# A helical minibinder against serine acetyltransferase

The target was serine acetyltransferase from Rhodobacterales: MSVRPKLLRAPLTVLYRIGTKLTEWFCGIMLPYTVIVGRRVRLEHFGGMILIASAIGDEVTIRQNTTFGIVRVGGEIEWPVIGDGADIGAGAVIIGDVKVGKGARIGANAVVLKDVPANASAVGVPARNIVKA

The starting design was an 86-residue minibinder: EPNFYEAFRAQMRELVEAVRDDGVPISRSAVQALREHFRFQARRAPARDGDRDAEAAREFFFSLDRFFRELFRIVDERAEAARRRR

The two are predicted to dock like this:
């Protein structure tokens, strides 16, 4: 006897959607189930977070009022990727096909529209990369 | 506890100034994504003092509309100017 996956999964999907909405409503965090999230991700001073990325790495720290967002380019959706150990300042905005490198530091209120190299800092509106020698 | 709206207004103002005054390039779809970011932040603002918080929210949304109309205007004008040069 085979059980159709859709019939068995329907009530679980509904419970998941309700739980996701309660989290958004109570905590102010939007984190879609499709985002691949690493281990030991820290949400410091959480709230006001839209975390729409393809992946968030291990040991990433994310502060309040942050957005990872998509853009459409030629009918394609472009997603941010947040590398391991990245440190995301409060109010930061990271939008589009942006790769935040391993250990990168994103300054508070920075608007990041292009890649940030590993261990670099990105600051300002729009963000500029500061690379240590 | 920073002022909930002031940081967002500063971000919006700095963005308009960079694009308008410094000629920083930005795509139309990135402007759209930024607008949705600020709309989300404004909508989740707590209503700690109902009437005053509601008025502050309306003032912010008015500011947001004005800032993003200006950004879209600049981006669209630059796209039109580039087409005329080709």
């Amino acid at each position: 006897m085979s059980v159709r996956p859709k019939l068995l999964r329907a009530p679980l999907t509904v419970l998941y959607r309700i739980g996701t909405k309660l989290t958004e409503w109570f905590c102010g965090i939007m984190l879609p189930y499709t985002v691949i999230v690493g281990r030991r991700v820290r949400l410091e001073h959480f709230g006001g977070m839209i975390l729409i990325a393809s992946a968030i790495g291990d040991e990433v720290t994310i502060r309040q009022n942050t957005t990872f967002g998509i853009v459409r380019v030629g009918g394609e959706i472009e997603w941010p990727v947040i590398g391991d150990g990245a440190d995301i300042g409060a109010g930061a905005v990271i939008i589009g096909d942006v790769k935040v490198g391993k250990g990168a530091r994103i300054g508070a209120n920075a608007v990041v529209l292009k890649d940030v190299p590993a261990n670099a800092s990105a600051v300002g509106v729009p963000a500029r990369n500061i690379v240590k020698a | 506890e920073p002022n909930f709206y002031e940081a967002f207004r500063a971000q919006m103002r700095e963005l308009v100034e960079a694009v308008r005054d410094d000629g920083v390039p930005i795509s139309r779809s990135a402007v759209q994504a930024l607008r949705e970011h600020f709309r989300f932040q404004a909508r989740r603002a707590p209503a700690r003092d109902g009437d005053r918080d509601a008025e502050a929210a309306r003032e912010f949304f008015f500011s947001l509309d004005r800032f993003f109309r200006e950004l879209f205007r600049i981006v669209d004008e630059r796209a039109e100017a580039a087409r005329r040069r080709r």

The site spanned several target strands and loops. The binder's first helix lay against target Asn65, Asn109 and Val125, and the following loop met Leu113 and Pro126. Its second helix crossed a hydrophobic patch of Val71, Val93 and Ile95 and reached Gly48, Ile50 and Thr67.

All structures here were modeled, and the effects on binding were estimated from them without experimental testing. Each mutant was built from, and compared with, the best design so far, called the reference. Changes always refer to binder residues.

## The loop and its flanking helices

The first mutant combined A7I, V24Y and S29A. Binder Ala7, in the first helix, had grazed target Asn109, and Val24, in the loop, had rested on Pro126. Ser29, in the second helix, had touched target Val71 and hydrogen-bonded to the Arg72 backbone. The mutant was a much better predicted binder and became the reference. Ile7 sat against target Asn109 and Tyr24 spread across Leu113, Lys114 and Pro126, while Ala29 gave up the hydrogen bond. The larger side chains may have buried more surface, but no change could be credited alone.

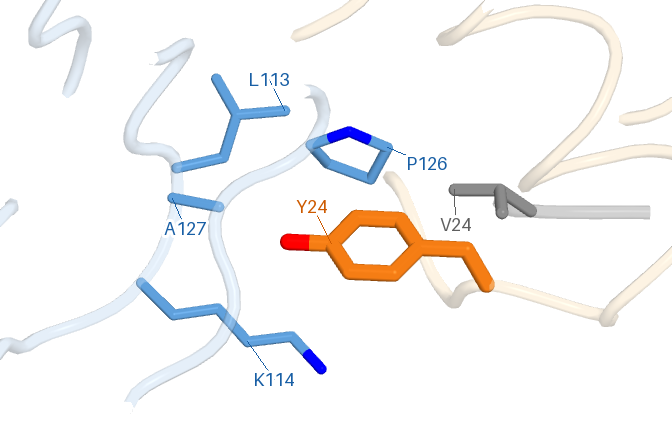
V24Y beside target Leu113, Lys114 and Pro126, with the old side chain gray, the new one orange and target residues blue. Only one of the repeated predictions is pictured each time, with dashes for its possible hydrogen bonds; the text goes by what most predictions agree on, which may be fewer bonds.

Y24W enlarged the ring that lay across target Leu113, Lys114 and Pro126. This was a much poorer predicted binder, and it could not be placed reliably on the target. Being aromatic was apparently not enough, perhaps because the bulkier indole fitted this surface badly.

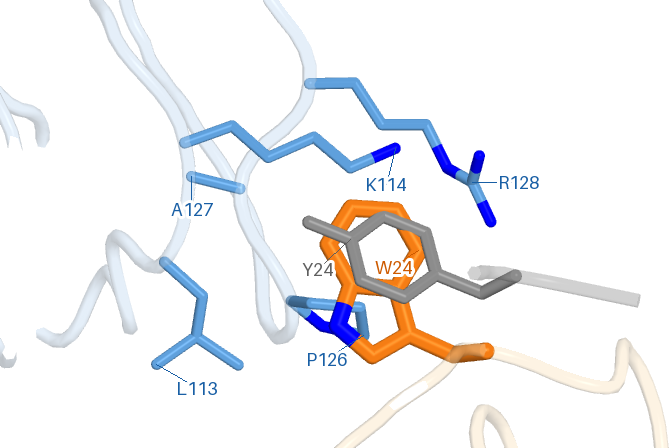
Y24W with target Leu113, Lys114, Pro126 and Arg128.

## Positions without a direct contact

F72L altered a third-helix residue that had no lasting contact with the target. The result was a much poorer predicted binder. Leu72 also stayed clear, but binder Leu15 lost target Val125 and Leu34 lost Leu113, although Gln11 gained a hydrogen bond to the Gly91 backbone. The phenylalanine may have supported the fold that positioned the binding helices.

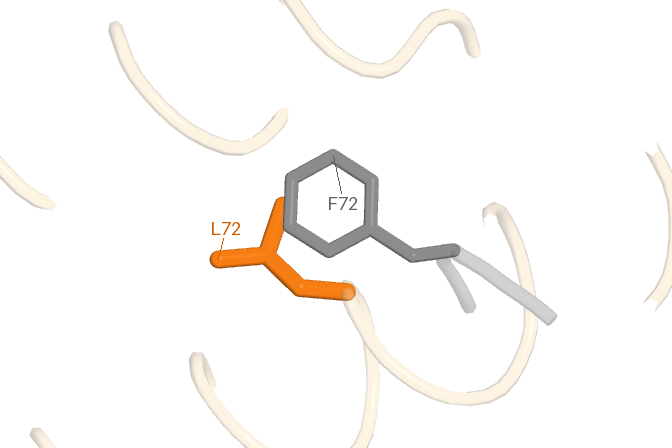
F72L, with no target residue near enough to draw.

D22E lengthened a first-helix aspartate that had not engaged the target consistently. It gave a better predicted binder and was carried forward. Glu22 formed a salt bridge with target Arg128, probably because the extra methylene brought the same negative charge within reach.

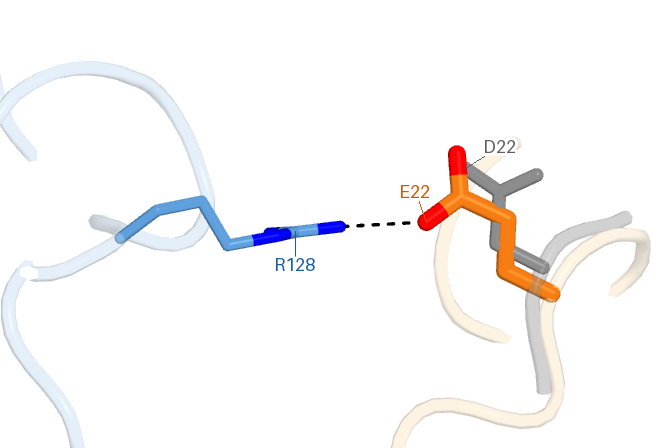
D22E with target Arg128.

Q32E put a charge on the second helix, where Gln32 had no regular partner on the target. The mutant was a poorer predicted binder. Glu32 found no partner either, so the contacts left the decline unexplained.

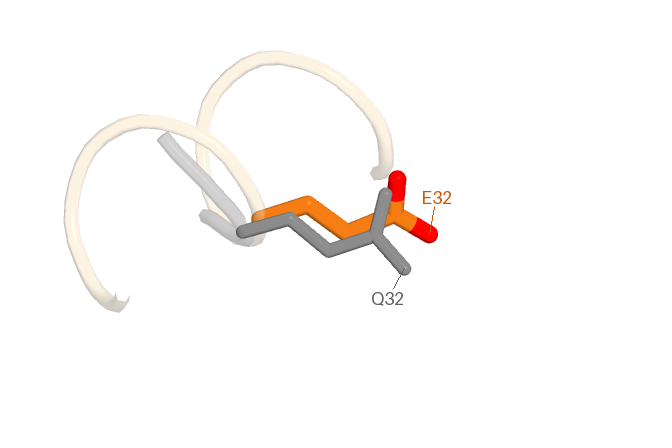
Q32E, with no target residue in drawing range.

## The face of the second helix

Q41R replaced a glutamine that, in the reference, hydrogen-bonded to target Thr67. A better predicted binder resulted, and it became the new reference. Arg41 kept that bond, added others to the backbones of target Gly48, Asn65 and Thr66, and lay against Ile50 and Asn65. Arginine's long stem and guanidinium group, which can donate hydrogen bonds in several directions, likely suited these exposed loop backbones.

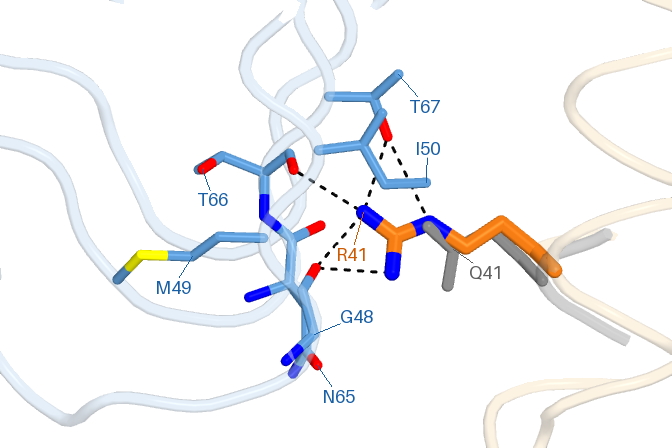
Q41R among target Gly48, Ile50, Asn65, Thr66 and Thr67.

F40L shrank the neighboring side chain, which rested on target Ile50. This mutant was a poorer predicted binder. Leu40 still touched Ile50, and binder His37 gained a hydrogen bond to Thr67, so the contacts offered no clear cause. The flat ring may simply have covered the hydrophobic surface better.

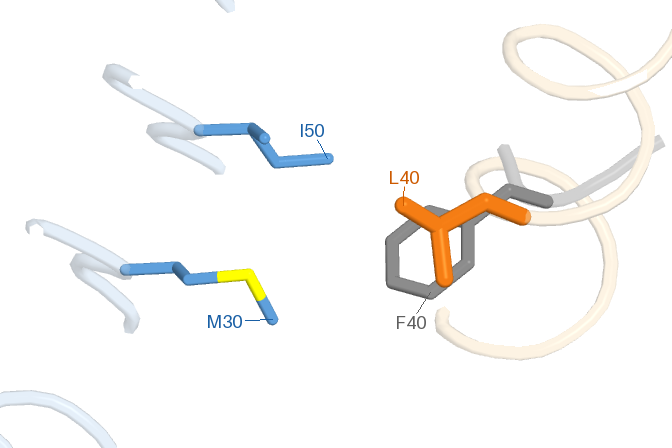
F40L beside target Met30 and Ile50.

E22R, A29S and F40R came together. Binder Glu22 had paired with target Arg128, Ala29 had brushed Val71, Arg72 and Val73, and Phe40 had covered Ile50. The combination was a much poorer predicted binder, with no dependable model of the complex. Arg22 could have repelled target Arg128, and Arg40 would have brought charge to a hydrophobic contact, but neither these effects nor that of restoring serine could be separated.

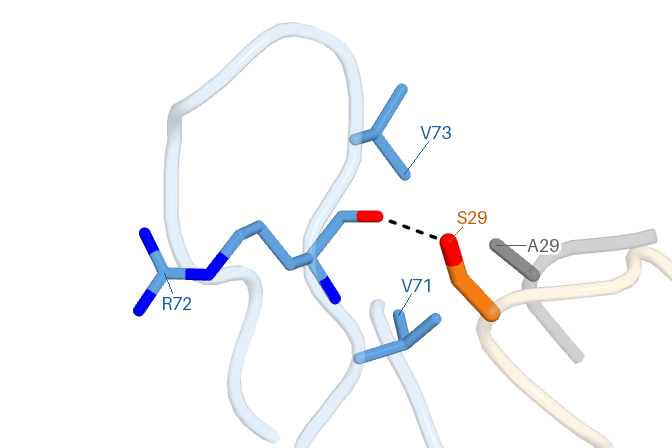
A29S near target Val71, Arg72 and Val73.

A33L enlarged a small second-helix residue that touched target Val71. It produced a much poorer predicted binder whose position on the target was uncertain. Although leucine matched the hydrophobic surroundings, the helix probably sat too close to admit a larger side chain.

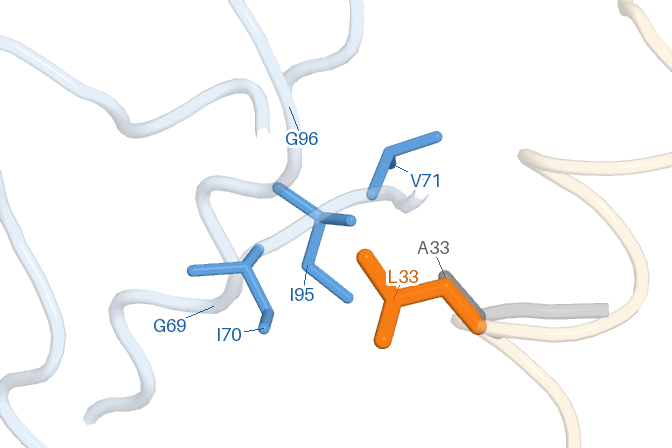
A33L overlaid on the reference pose, with target Ile70, Val71 and Ile95.

The next mutant carried F4R, H37Q and R41Q. Binder Phe4, in the first helix, had touched target Asn65, and His37 had lain across Thr67, Val93 and Ile95. Arg41 had held its network around target Gly48 and Asn65 to Thr67. The mutant was a poorer predicted binder. Arg4 disengaged, Gln37 retained only target Thr67, and Gln41 lost Asn65 while keeping its other partners. The reversal at 41 agreed with the earlier preference for arginine, though all three changes could have contributed.

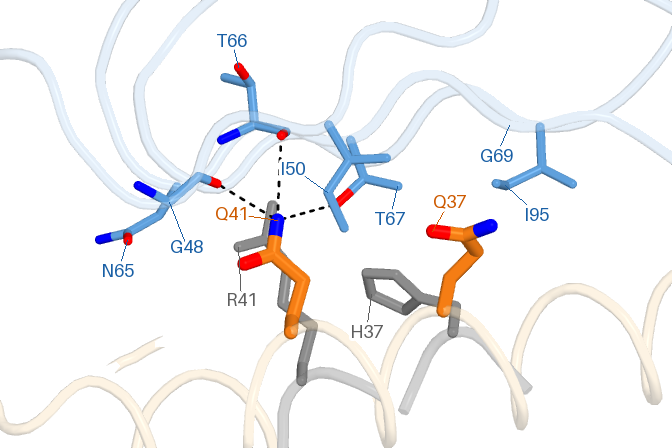
R41Q and H37Q with target Gly48, Ile50, Asn65, Thr67 and Ile95.

## The Arg128 edge and the Val71 patch

E22N substituted a shorter, neutral amide for the glutamate paired with target Arg128. This made a much poorer predicted binder. Asn22 had no persistent contact, and binder Arg41 slipped off target Ile50. Together with the aspartate result, this suggested that the position needed both reach and negative charge.

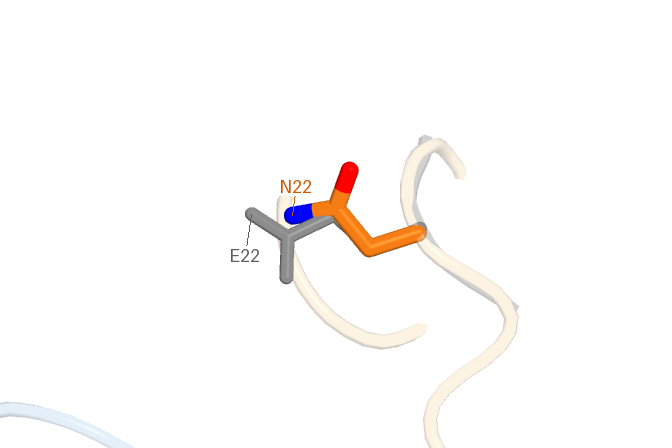
E22N, with the old binder overlaid on the new pose and no target residue near enough to draw.

A33K placed a long, charged side chain where alanine met target Val71. The mutant was a much poorer predicted binder. Lys33 touched both Val71 and Ile95, but binder His37 lost Ile95, Gln11 lost Val111 and Arg41 lost Ile50. As with leucine, crowding was a likely cause: the added contact seemed to come at its neighbors' expense.

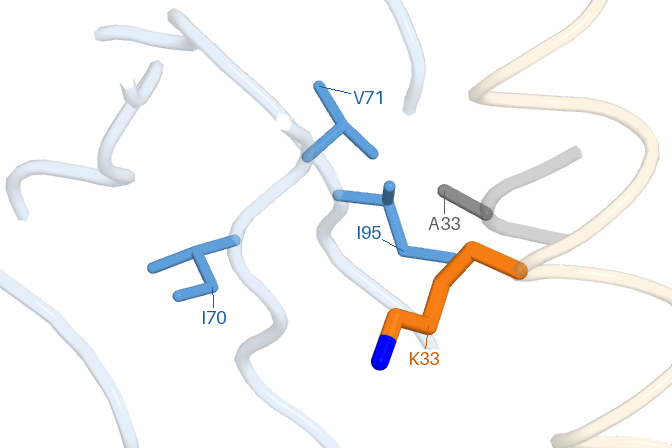
A33K against target Ile70, Val71 and Ile95.

## The loop and first helix near Val125 and Pro126

F4R, Y24L and E36D were introduced together. Binder Phe4 had touched target Asn65, Tyr24 now rested on Lys114 and Pro126, and Glu36, in the second helix, had no stable contact. They yielded a much poorer predicted binder. Arg4 and Asp36 stayed off the target, Leu24 only skimmed Leu113 and Pro126, and binder Ala33 and Leu34 lost their hydrophobic partners. Losing two aromatic contacts was a plausible cause, though neither was isolated.

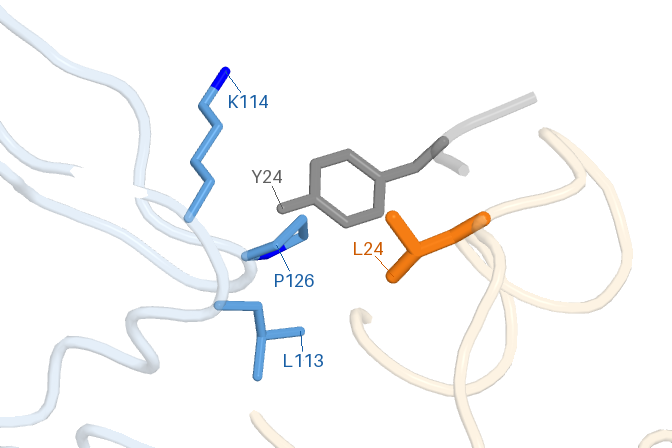
Y24L beside target Leu113, Lys114 and Pro126.

Y24D exchanged the ring on target Lys114 and Pro126 for a short acid. It was a much poorer predicted binder, and no trustworthy binding position emerged. Despite the nearby positive charge, this spot seemed to favor a ring lying against the proline and the lysine's hydrocarbon stem.

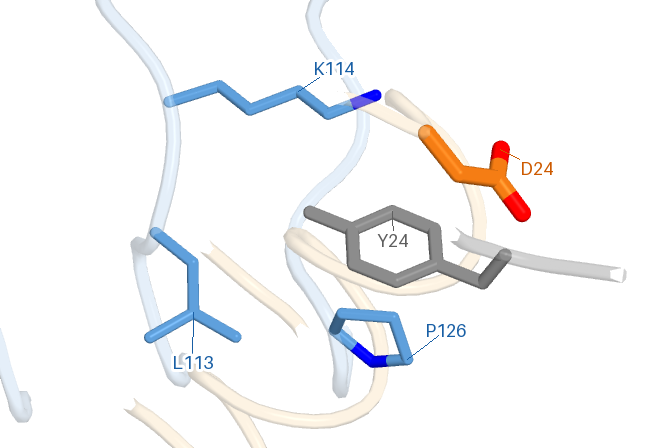
Y24D overlaid on the reference pose, with target Leu113, Lys114 and Pro126.

Another mutant joined E22Y, Y24M and A33Q, at positions that had contacted target Arg128, the Lys114 and Pro126 pair, and Val71, respectively. A much poorer predicted binder followed, without a well-defined complex. It lacked the acid at 22, the ring at 24 and the small side chain at 33, and any of these losses might have sufficed.

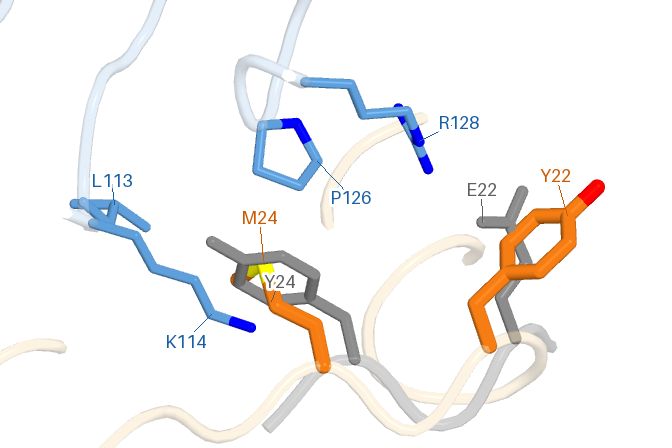
Y24M and E22Y overlaid on the reference pose, with target Leu113, Lys114, Pro126 and Arg128.

Q11K changed a first-helix glutamine that hydrogen-bonded to the target Asn109 backbone and touched Val111 and Val125. The mutant was a much poorer predicted binder. Lys11 kept both valine contacts and still touched Asn109, but bonded to the Gly91 backbone instead, while binder Phe4 left Asn65. A charge between hydrophobic residues was probably harder to accommodate than a neutral amide.

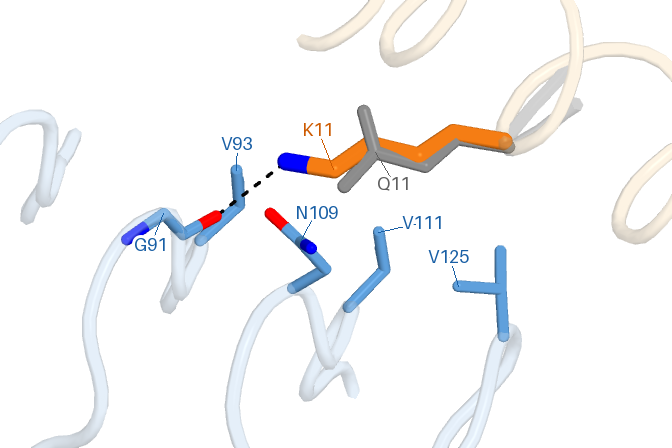
Q11K among target Gly91, Asn109, Val111 and Val125.

## What the target asks of a binder

The best design carried A7I, V24Y, S29A, D22E and Q41R, and was a much better predicted binder than the start, with a confidently modeled interface.

Its sequence was: EPNFYEIFRAQMRELVEAVRDEGYPISRAAVQALREHFRFRARRAPARDGDRDAEAAREFFFSLDRFFRELFRIVDERAEAARRRR

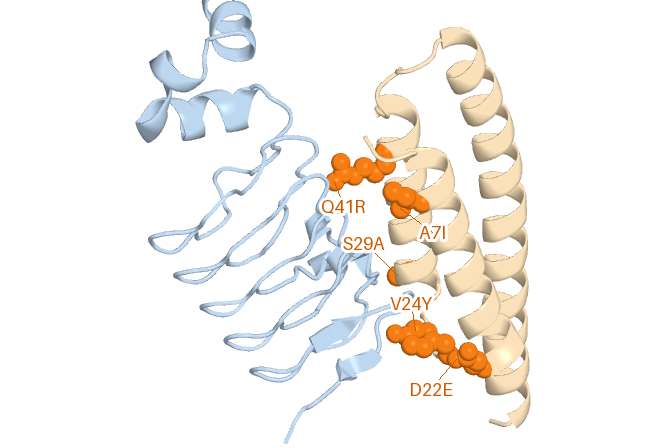
The final complex, with the target pale blue, the binder pale orange and side chains differing from the start as orange spheres.

The predictions favored a close-fitting hydrophobic surface with well-placed polar anchors. Those anchors were binder Glu22, an acid long enough to reach target Arg128; Arg41, donating hydrogen bonds around Gly48 and Asn65 to Thr67; and neutral Gln11 at the Asn109 backbone. The preferred packing came from binder Tyr24 over target Lys114 and Pro126, Phe40 on Ile50, and a small Ala33 against Val71. Binder Phe4, Ile7 and His37 also made contacts, but were never changed alone.

The models argued against bulk at binder position 33, lysine at 11, a shorter or neutral residue at 22, and tryptophan or aspartate at 24. They also favored keeping binder Gln32 and Phe72, even though neither held a direct contact with the target.